Recognition of an Ada metal-binding domain by an antibody Fv

The target is an Ada DNA repair metal-binding domain-containing protein from Bacteria candidate phyla, possibly a single domain of it: MAINVNSRFGFRFLGDLKNKIYHDLYNEKHDCRVNQIITSGNGVRFEPDNEQQAEKEGFSKCSNCLK

The starting binder is an antibody Fv: VH: EVQLVESGGGLVQPGGSLRLSCAASGFKVKKYGAHWVRQAPGKGLEWVAYINPQLLQIYYADSVKGRFTISADTSKNTAYLQMNSLRAEDTAVYYCARAGVDEDTDTVYFDYWGQGTLVTVSS VL: DIQMTQSPSSLSASVGDRVTITCRASQSIDDDLAWYQQKPGKAPKLLIYSASTLQSGVPSRFSGSRSGTDFTLTISSLQPEDFATYYCQQNDLFLGSTFGQGTKVEIK

Co-folded model of the target and the binder:
């Protein structure tokens, strides 16, 4: 099982409504600009919290944290 | 215009409870969240708690975990801090704040603060 | 956790003096540092963010700088309205958000 306790937000996958990409917060990179996504009100969670759900909702992988 | 107004402070006995409110305007608490920061008399600033309702995020400082509960009513654009099992060291002015972000560095800072509400925990 | 060591805890200065306040981070935080001014009975006011960027409306006599993990707030020529308490804040994440202990600047 991947290390899931390192997310500072208490969930794993963060969607960016503006750019339609999603990020893995367990592998967060500075270039993901996570603070901007959240403070601009563009952040969304997925239910369930996994890649399949994010892609079903039309989000694409971030090239930095989801290689 | 962004504004934050705290209310609900007062005098309370040790072991007692008190609920603070932070009424926001000019932004949606549902999307951006809200922070609580406190300052004991003559002392420095201490971050207390954060809620972001859209992301279902709630975080507490270790000093208040298990005793304080942050919540929000998004229909009233208001955040709350329920304080239980109050102690003398919880005596402080409680501020609510909103975070801004720097586009270049992705750094966070508190750009808007309320006026504060005083909580006094004394026999 | 990241700790912020702010110094001095207080200082006395005259109008016109150059005043320097420092914060040291316990580990690298890049430019994730803000400075706040607080006057008695008032909420803190943001002065500087990202270590060196001046907030809109803040006088140009205020400046911030960084050298490694050492951060400096400078007031080039102290004015009567600058007598206040100043706080640095490490602002990387609110999970690790930490304020310095504050520096009270008093009139000599």
């Amino acid at each position: 099982m991947a290390i899931n306790v390192n997310s500072r937000f208490g969930f794993r996958f963060l969607g960016d409504l503006k750019n339609k990409i999603y990020h893995d917060l367990y592998n967060e990179k500075h270039d993901c600009r996570v603070n901007q996504i959240i403070t601009s009100g563009n952040g969304v969670r997925f239910e369930p919290d996994n890649e399949q759900q994010a892609e079903k909702e039309g989000f694409s992988k971030c090239s930095n944290c989801l290689k | 215009e962004v504004q934050l107004v705290e209310s609900g402070g007062g005098l309370v006995q040790p072991g007692g409870s008190l609920r603070l409110s932070c009424a926001a305007s000019g932004f949606k608490v549902k999307k951006y969240g809200a922070h609580w920061v406190r300052q004991a008399p003559g002392k420095g600033l201490e971050w207390v708690a954060y809620i972001n309702p859209q992301l279902l995020q709630i975080y507490y400082a270790d000093s208040v975990k298990g005793r304080f509960t942050i919540s929000a009513d998004t229909s009233k654009n208001t955040a709350y801090l329920q304080m239980n099992s109050l102690r003398a060291e919880d005596t402080a002015v409680y501020y609510c704040a909103r975070a801004g972000v720097d586009e270049d560095t992705d750094t966070v800072y508190f750009d808007y603060w309320g006026q504060g509400t005083l909580v006094t925990v004394s026999s | 956790d990241i700790q912020m060591t702010q110094s001095p805890s207080s200082l006395s200065a005259s109008v016109g003096d150059r005043v320097t306040i420092t914060c040291r981070a316990s580990q690298s935080i890049d430019d994730d540092l803000a400075w706040y001014q607080q006057k008695p009975g008032k909420a803190p006011k943001l002065l500087i963010y990202s270590a060196s960027t001046l907030q809109s409306g803040v006088p140009s006599r205020f400046s911030g700088s960084r050298s490694g993990t050492d951060f400096t707030l400078t007031i080039s020529s102290l004015q009567p309205e600058d007598f206040a308490t100043y706080y640095c804040q490490q602002n990387d994440l609110f999970l690790g958000s930490t304020f310095g202990q504050g520096t009270k600047v008093e009139i000599k």

Binder residues are marked HC (heavy chain) or LC (light chain) and numbered sequentially along each chain; unmarked residues belong to the target. All structures and outcomes here come from computation, and none from measurement.

The site centres on a helix bearing Asn35, Gln36, Ile38, Thr39 and Ser40. Nearby lie Arg33, the stretch from Gly41 to Arg45, and a loop carrying Arg8, Phe9 and Phe11. Initially, CDR-H3 meets Arg33 and the helix, CDR-H1 covers the helix's end, CDR-H2 spans Phe9 to Arg45, and CDR-L3 touches Arg8 and Phe9.

The first trial is HC Ala99Lys/LC Leu93Glu, at residues that graze Thr39 and Asn35, respectively. The predicted consequence for complex formation is a large loss. No reliable pose emerges; charges may be hard to accommodate beside these neutral helix residues.

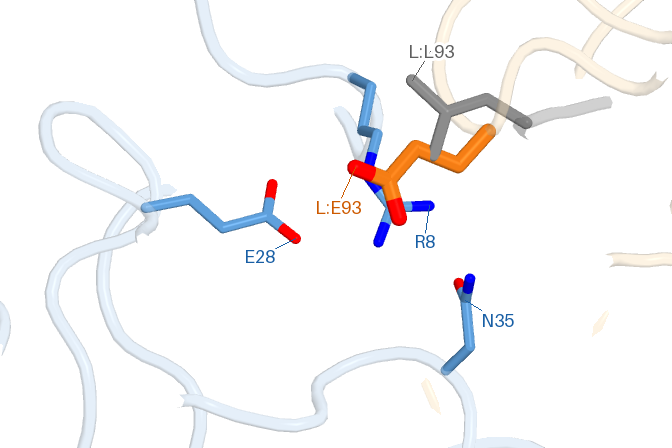
LC Leu93Glu, overlaid on the earlier pose near Arg8, Glu28 and Asn35, with the old side chain gray, the new one orange and target residues blue. Each close-up shows one of several predicted models, with close polar atoms joined by dashes; the discussion ignores those that don't recur across predictions.

In HC Gln57Tyr/LC Leu93Met, the outgoing glutamine lies against Phe9 and Phe11 and hydrogen-bonds to the Phe9 backbone, while the leucine brushes Asn35. This variant is predicted to bind more strongly and becomes the running best. In a shifted pose, HC Tyr57 contacts Arg8, Phe9 and Ile38, LC Met93 rests on Asn35, and HC Tyr50 and HC Asn52 reach Ile38. An aromatic ring plausibly suits this largely hydrophobic patch, although either mutation could contribute.

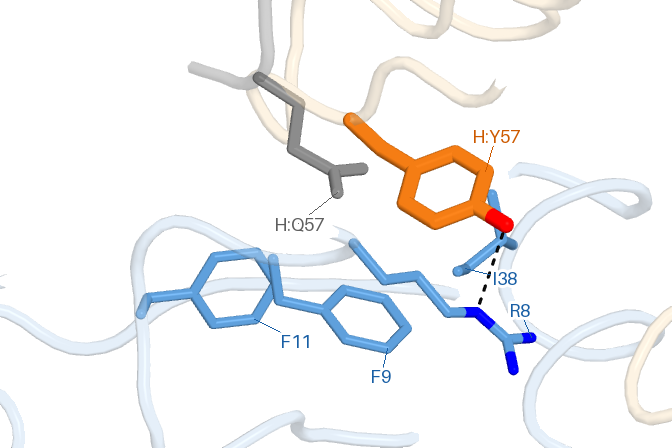
HC Gln57Tyr with Arg8, Phe9, Phe11 and Ile38.

HC Asn52Tyr/HC Asp106Glu alters an asparagine resting on Ile38 and an aspartate whose backbone bonds to Arg33. In silico, affinity declines sharply. HC Tyr52 hydrogen-bonds to Thr39 and HC Glu106 forms a salt bridge with Arg33, but the pose moves and HC Tyr32 leaves Ser40 and Gly41. The added bulk may cost more than the new bonds repay.

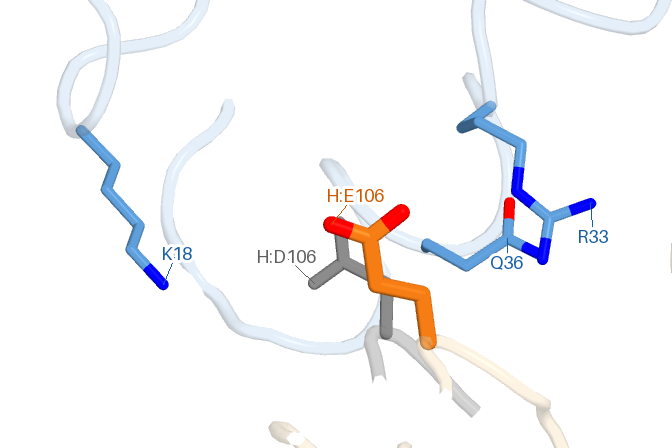
HC Asp106Glu with Lys18, Arg33 and Gln36.

LC Asp30Ser/LC Asp92Asn neutralizes two aspartates, the first skirting His30 and Arg33, the second hydrogen-bonded to His30. The modelled result is a loss of binding. LC Asn92 keeps the bond, while LC Ser30 makes no lasting contact. Attraction to this basic part of the target may have weakened.

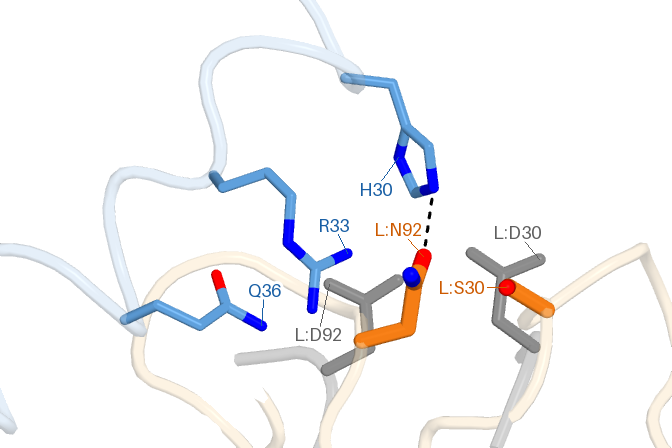
LC Asp30Ser/LC Asp92Asn with His30, Arg33 and Gln36.

HC Leu55Val/HC Asp106Leu shortens a leucine touching Phe11, Leu14, Ile38 and Gly43 through Arg45, and replaces the aspartate at Arg33. Set against the running best, it is a stronger predicted binder, and both mutations are kept. HC Val55 gives up Phe11 and Leu14, but HC Asn52 and HC Gln54 gain hydrogen bonds to the backbones of Ile38 and Gly41. HC Leu106 lies along Arg33 and bonds through its backbone to Gln36. The smaller valine may let CDR-H2 settle closer, while leucine may suit arginine's aliphatic stem.

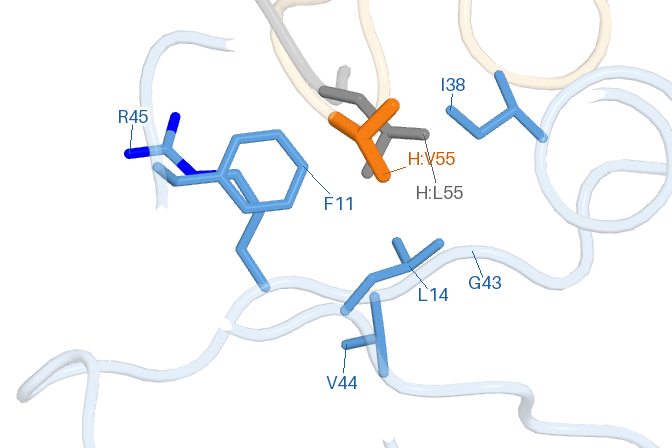
HC Leu55Val with Phe11, Leu14, Ile38, Gly43, Val44 and Arg45.

HC Tyr57Gly/LC Gly96Thr removes the ring lying on Phe9 and Ile38 and enlarges a glycine with no stable contact. Computed affinity falls. Neither new residue engages the target, and HC Tyr59 moves onto Phe9, apparently without making up for the missing ring. The threonine may also disturb CDR-L3.

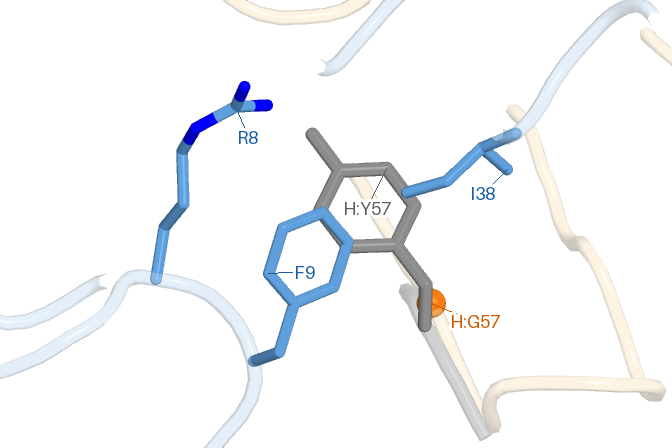
HC Tyr57Gly with Arg8, Phe9 and Ile38.

HC Asn52His changes only the residue that touches Ile38 and hydrogen-bonds to its backbone. The prediction for complex formation is a large loss. Histidine preserves both interactions, so local contacts do not explain it. However, HC Lys31 loses Gly41 and HC Tyr32 loses Ser40, suggesting that the ring displaces neighbouring CDR-H1.

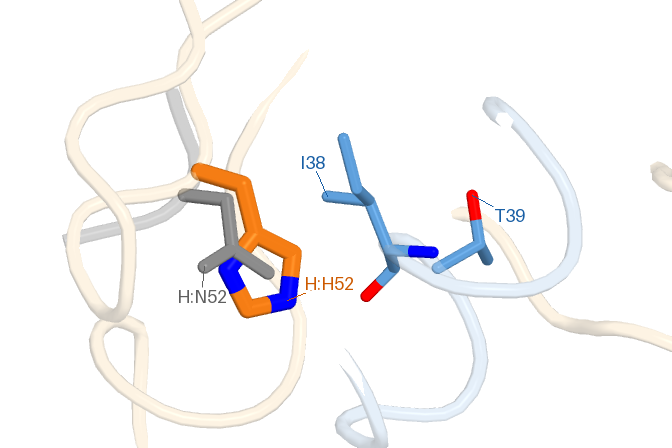
HC Asn52His with Ile38 and Thr39.

HC Lys31Gln/HC Tyr50Asn replaces residues that lean on Gly41 and Ile38, respectively. The variant is predicted to be a far weaker binder. Its placement is uncertain, leaving the cause open, though asparagine offers Ile38 much less nonpolar surface than tyrosine does.

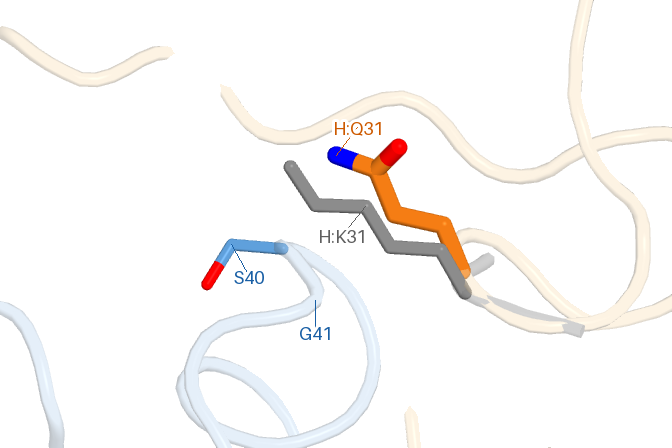
HC Lys31Gln, overlaid on the earlier pose beside Ser40 and Gly41.

In HC Leu56Arg/HC Tyr59Asn, the original leucine contacts Arg45 and the tyrosine contacts Arg8. Affinity improves in silico, and the pair is carried forward. The pose shifts: HC Arg56 lies against Arg45 despite their like charges, HC Val55 gains a backbone hydrogen bond to Arg45, and LC Phe94 takes over Arg8 as HC Asn59 disengages. Arginines can stack, and nearby Glu47 may offset their repulsion, but the two mutations' shares are unresolved.

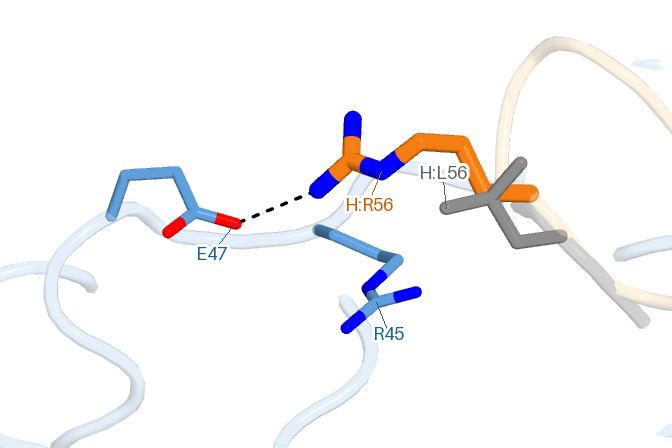
HC Leu56Arg with Arg45 and Glu47.

HC Val108Ile adds a methylene group to a side chain resting on Gln36. The predicted consequence is a gain in binding, making this the running best. Isoleucine reaches Asn35 and Thr39 as well, probably filling space along the helix. Even polar residues offer carbon surfaces for packing.

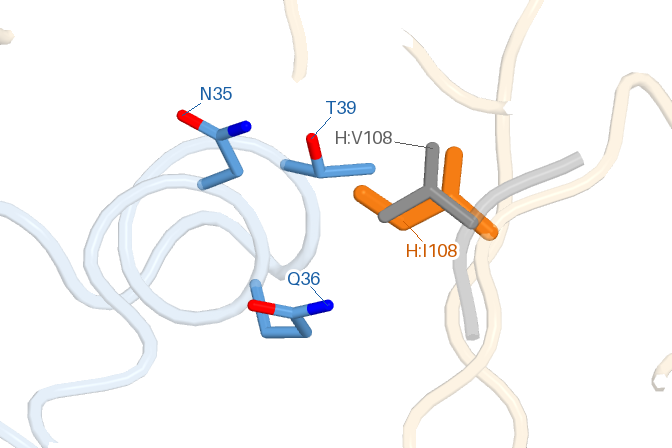
HC Val108Ile with Asn35, Gln36 and Thr39.

LC Met93Leu restores the starting residue where the backbone now hydrogen-bonds to Arg8 and Asn35. It is predicted to bind about as well as the running best, which keeps methionine. Leucine only skims Asn35, so methionine and those bonds seem dispensable in this setting.

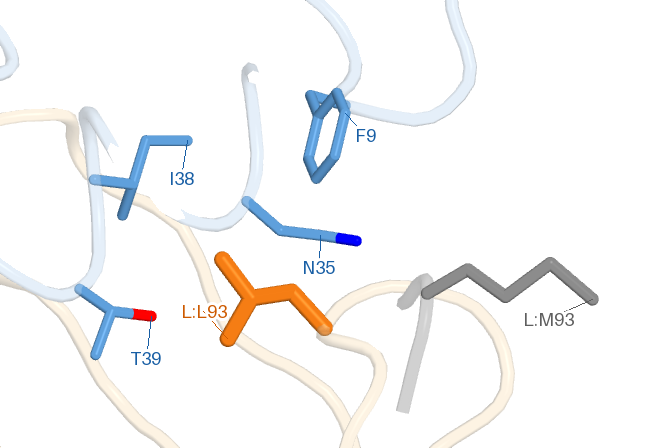
LC Met93Leu, with the earlier binder overlaid on the new pose near Phe9, Asn35, Ile38 and Thr39.

HC Asn52His/HC Val55Leu changes the asparagine bonded to Ile38 and the valine contacting Phe11, Ile38, Gly43 and Arg45. Modelled affinity declines. Leucine reaches Leu14 and Val44, but the hydrogen bonds from HC position 52 to Ile38 and from HC Gln54 to Gly41 disappear. Histidine, already unfavourable alone, is the likelier cause.

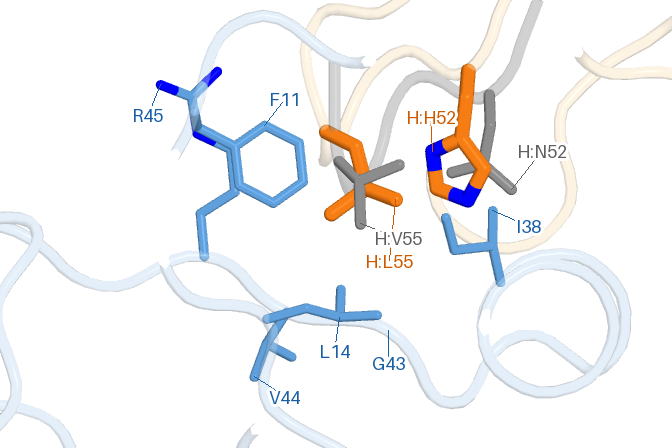
HC Asn52His/HC Val55Leu with Phe11, Leu14, Ile38, Gly43, Val44 and Arg45.

HC Tyr50Asp/HC Tyr57Ile removes two rings, one now at the fringe of Ile38 and Thr39, the other on Phe9. Complex formation is predicted to suffer a large loss. No dependable pose is found; lost aromatic packing or a charge beside Ile38 could be responsible.

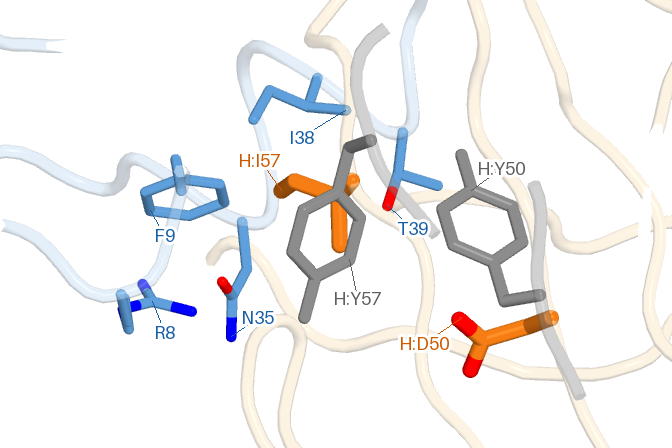
HC Tyr50Asp/HC Tyr57Ile, overlaid on the earlier pose near Arg8, Phe9, Asn35, Ile38 and Thr39.

HC Arg56Met/LC Leu95Phe replaces an arginine that lies on Arg45 and now forms a salt bridge with Glu47, plus a leucine touching Phe9, Asn35 and Ile38. Relative to the running best, weaker binding is expected. Methionine scarcely reaches Arg45 and cannot form the bridge, while phenylalanine contacts His30 instead of the leucine's partners. Either loss could outweigh the new hydrogen bonds from HC Tyr57 to Arg8 and Asn35.

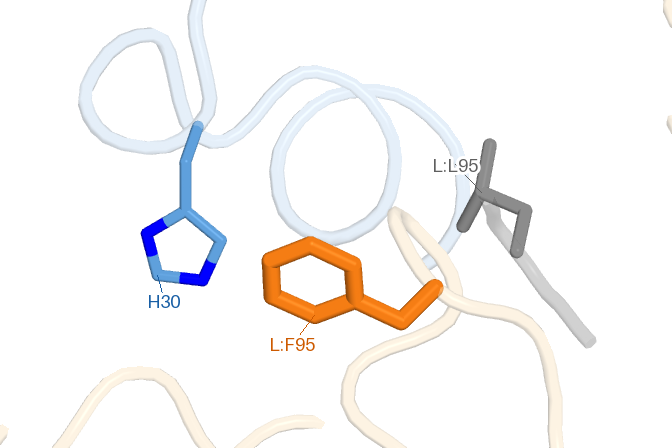
LC Leu95Phe, with the earlier binder overlaid on the new pose beside His30.

LC Asp92Gly removes the side chain from a residue whose backbone bonds to Asn35. In silico, affinity is on par with the running best, which retains aspartate. Glycine makes the same bond, suggesting that the main chain does the work in this pose.

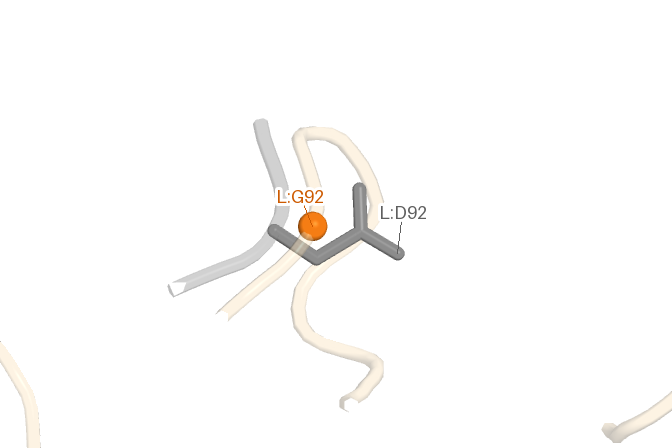
LC Asp92Gly, with no target residue near enough to be drawn.

HC Asn52Thr/HC Glu103Arg changes the asparagine at Ile38 and reverses a charge lying just within reach of Lys18. The computed consequence is a large loss of binding. No pose can be trusted, but threonine may miss the Ile38 backbone, and arginine may be repelled by Lys18.

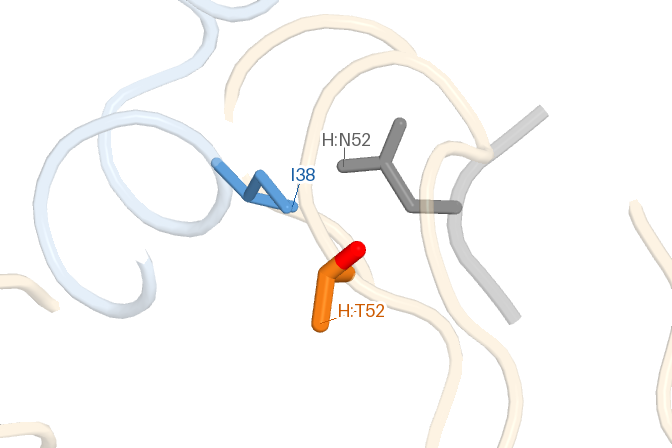
HC Asn52Thr, overlaid on the earlier pose beside Ile38.

HC Arg56Asp/HC Tyr57His alters the arginine engaging Arg45 and Glu47 and the tyrosine on Phe9. This variant is predicted to bind far more weakly. Again the pose is unresolved. Aspartate might attract Arg45 but would repel Glu47, and histidine offers Phe9 a smaller, more polar ring.

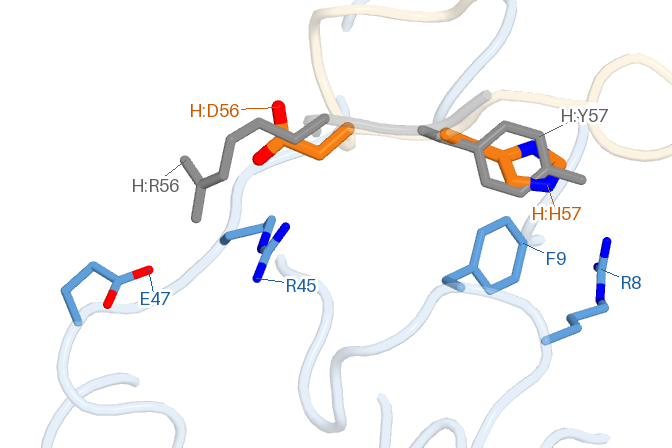
HC Arg56Asp/HC Tyr57His, overlaid on the earlier pose near Arg8, Phe9, Arg45 and Glu47.

The best design overall carries HC Leu55Val/HC Leu56Arg/HC Gln57Tyr/HC Tyr59Asn/HC Asp106Leu/HC Val108Ile/LC Leu93Met. Its interface is modelled with confidence, and its predicted binding is far better than the starting binder's.

Its sequence is: VH: EVQLVESGGGLVQPGGSLRLSCAASGFKVKKYGAHWVRQAPGKGLEWVAYINPQVRYINYADSVKGRFTISADTSKNTAYLQMNSLRAEDTAVYYCARAGVDEDTLTIYFDYWGQGTLVTVSS VL: DIQMTQSPSSLSASVGDRVTITCRASQSIDDDLAWYQQKPGKAPKLLIYSASTLQSGVPSRFSGSRSGTDFTLTISSLQPEDFATYYCQQNDMFLGSTFGQGTKVEIK

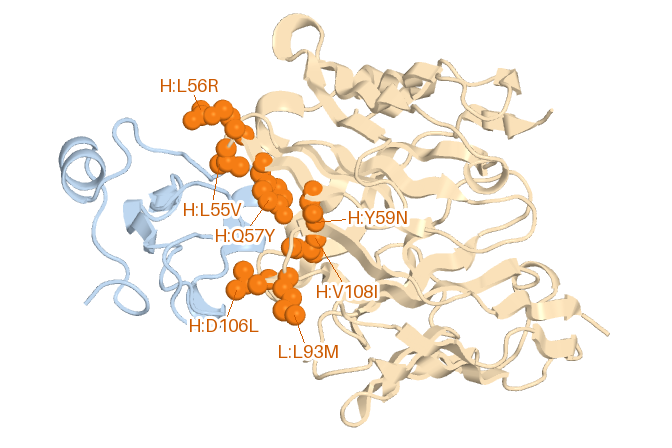
The final complex, with the target pale blue, the binder pale orange and side chains that differ from the start as orange spheres.

The predictions favor a binder that covers Phe9, Phe11 and Ile38 with nonpolar groups while hydrogen-bonding to exposed backbone from Ile38 to Arg45. CDR-H2 carries much of this interface, with compact HC Asn52 at Ile38, HC Gln54 at Gly41 and Gly43, HC Val55 among the hydrophobic residues, HC Arg56 at Arg45 and Glu47, and aromatic HC Tyr57 on Phe9. Aliphatic HC Leu106 and HC Ile108 suit Arg33 and the helix face, HC Lys31 and HC Tyr32 cover the helix's end, and LC Leu95 spans Phe9, Asn35 and Ile38. The clearest single-mutation evidence supports isoleucine at HC 108 and asparagine over histidine at HC 52; most other preferences rest on paired mutations.

LC positions 92 and 93 tolerate glycine and leucine, respectively. The predictions argue against rings at HC 52 and, less directly, against losing the tyrosines at HC 50 and 57, replacing HC Arg56, or adding charges beside the neutral face of the helix. New contacts seem to help only when the surrounding loops stay seated.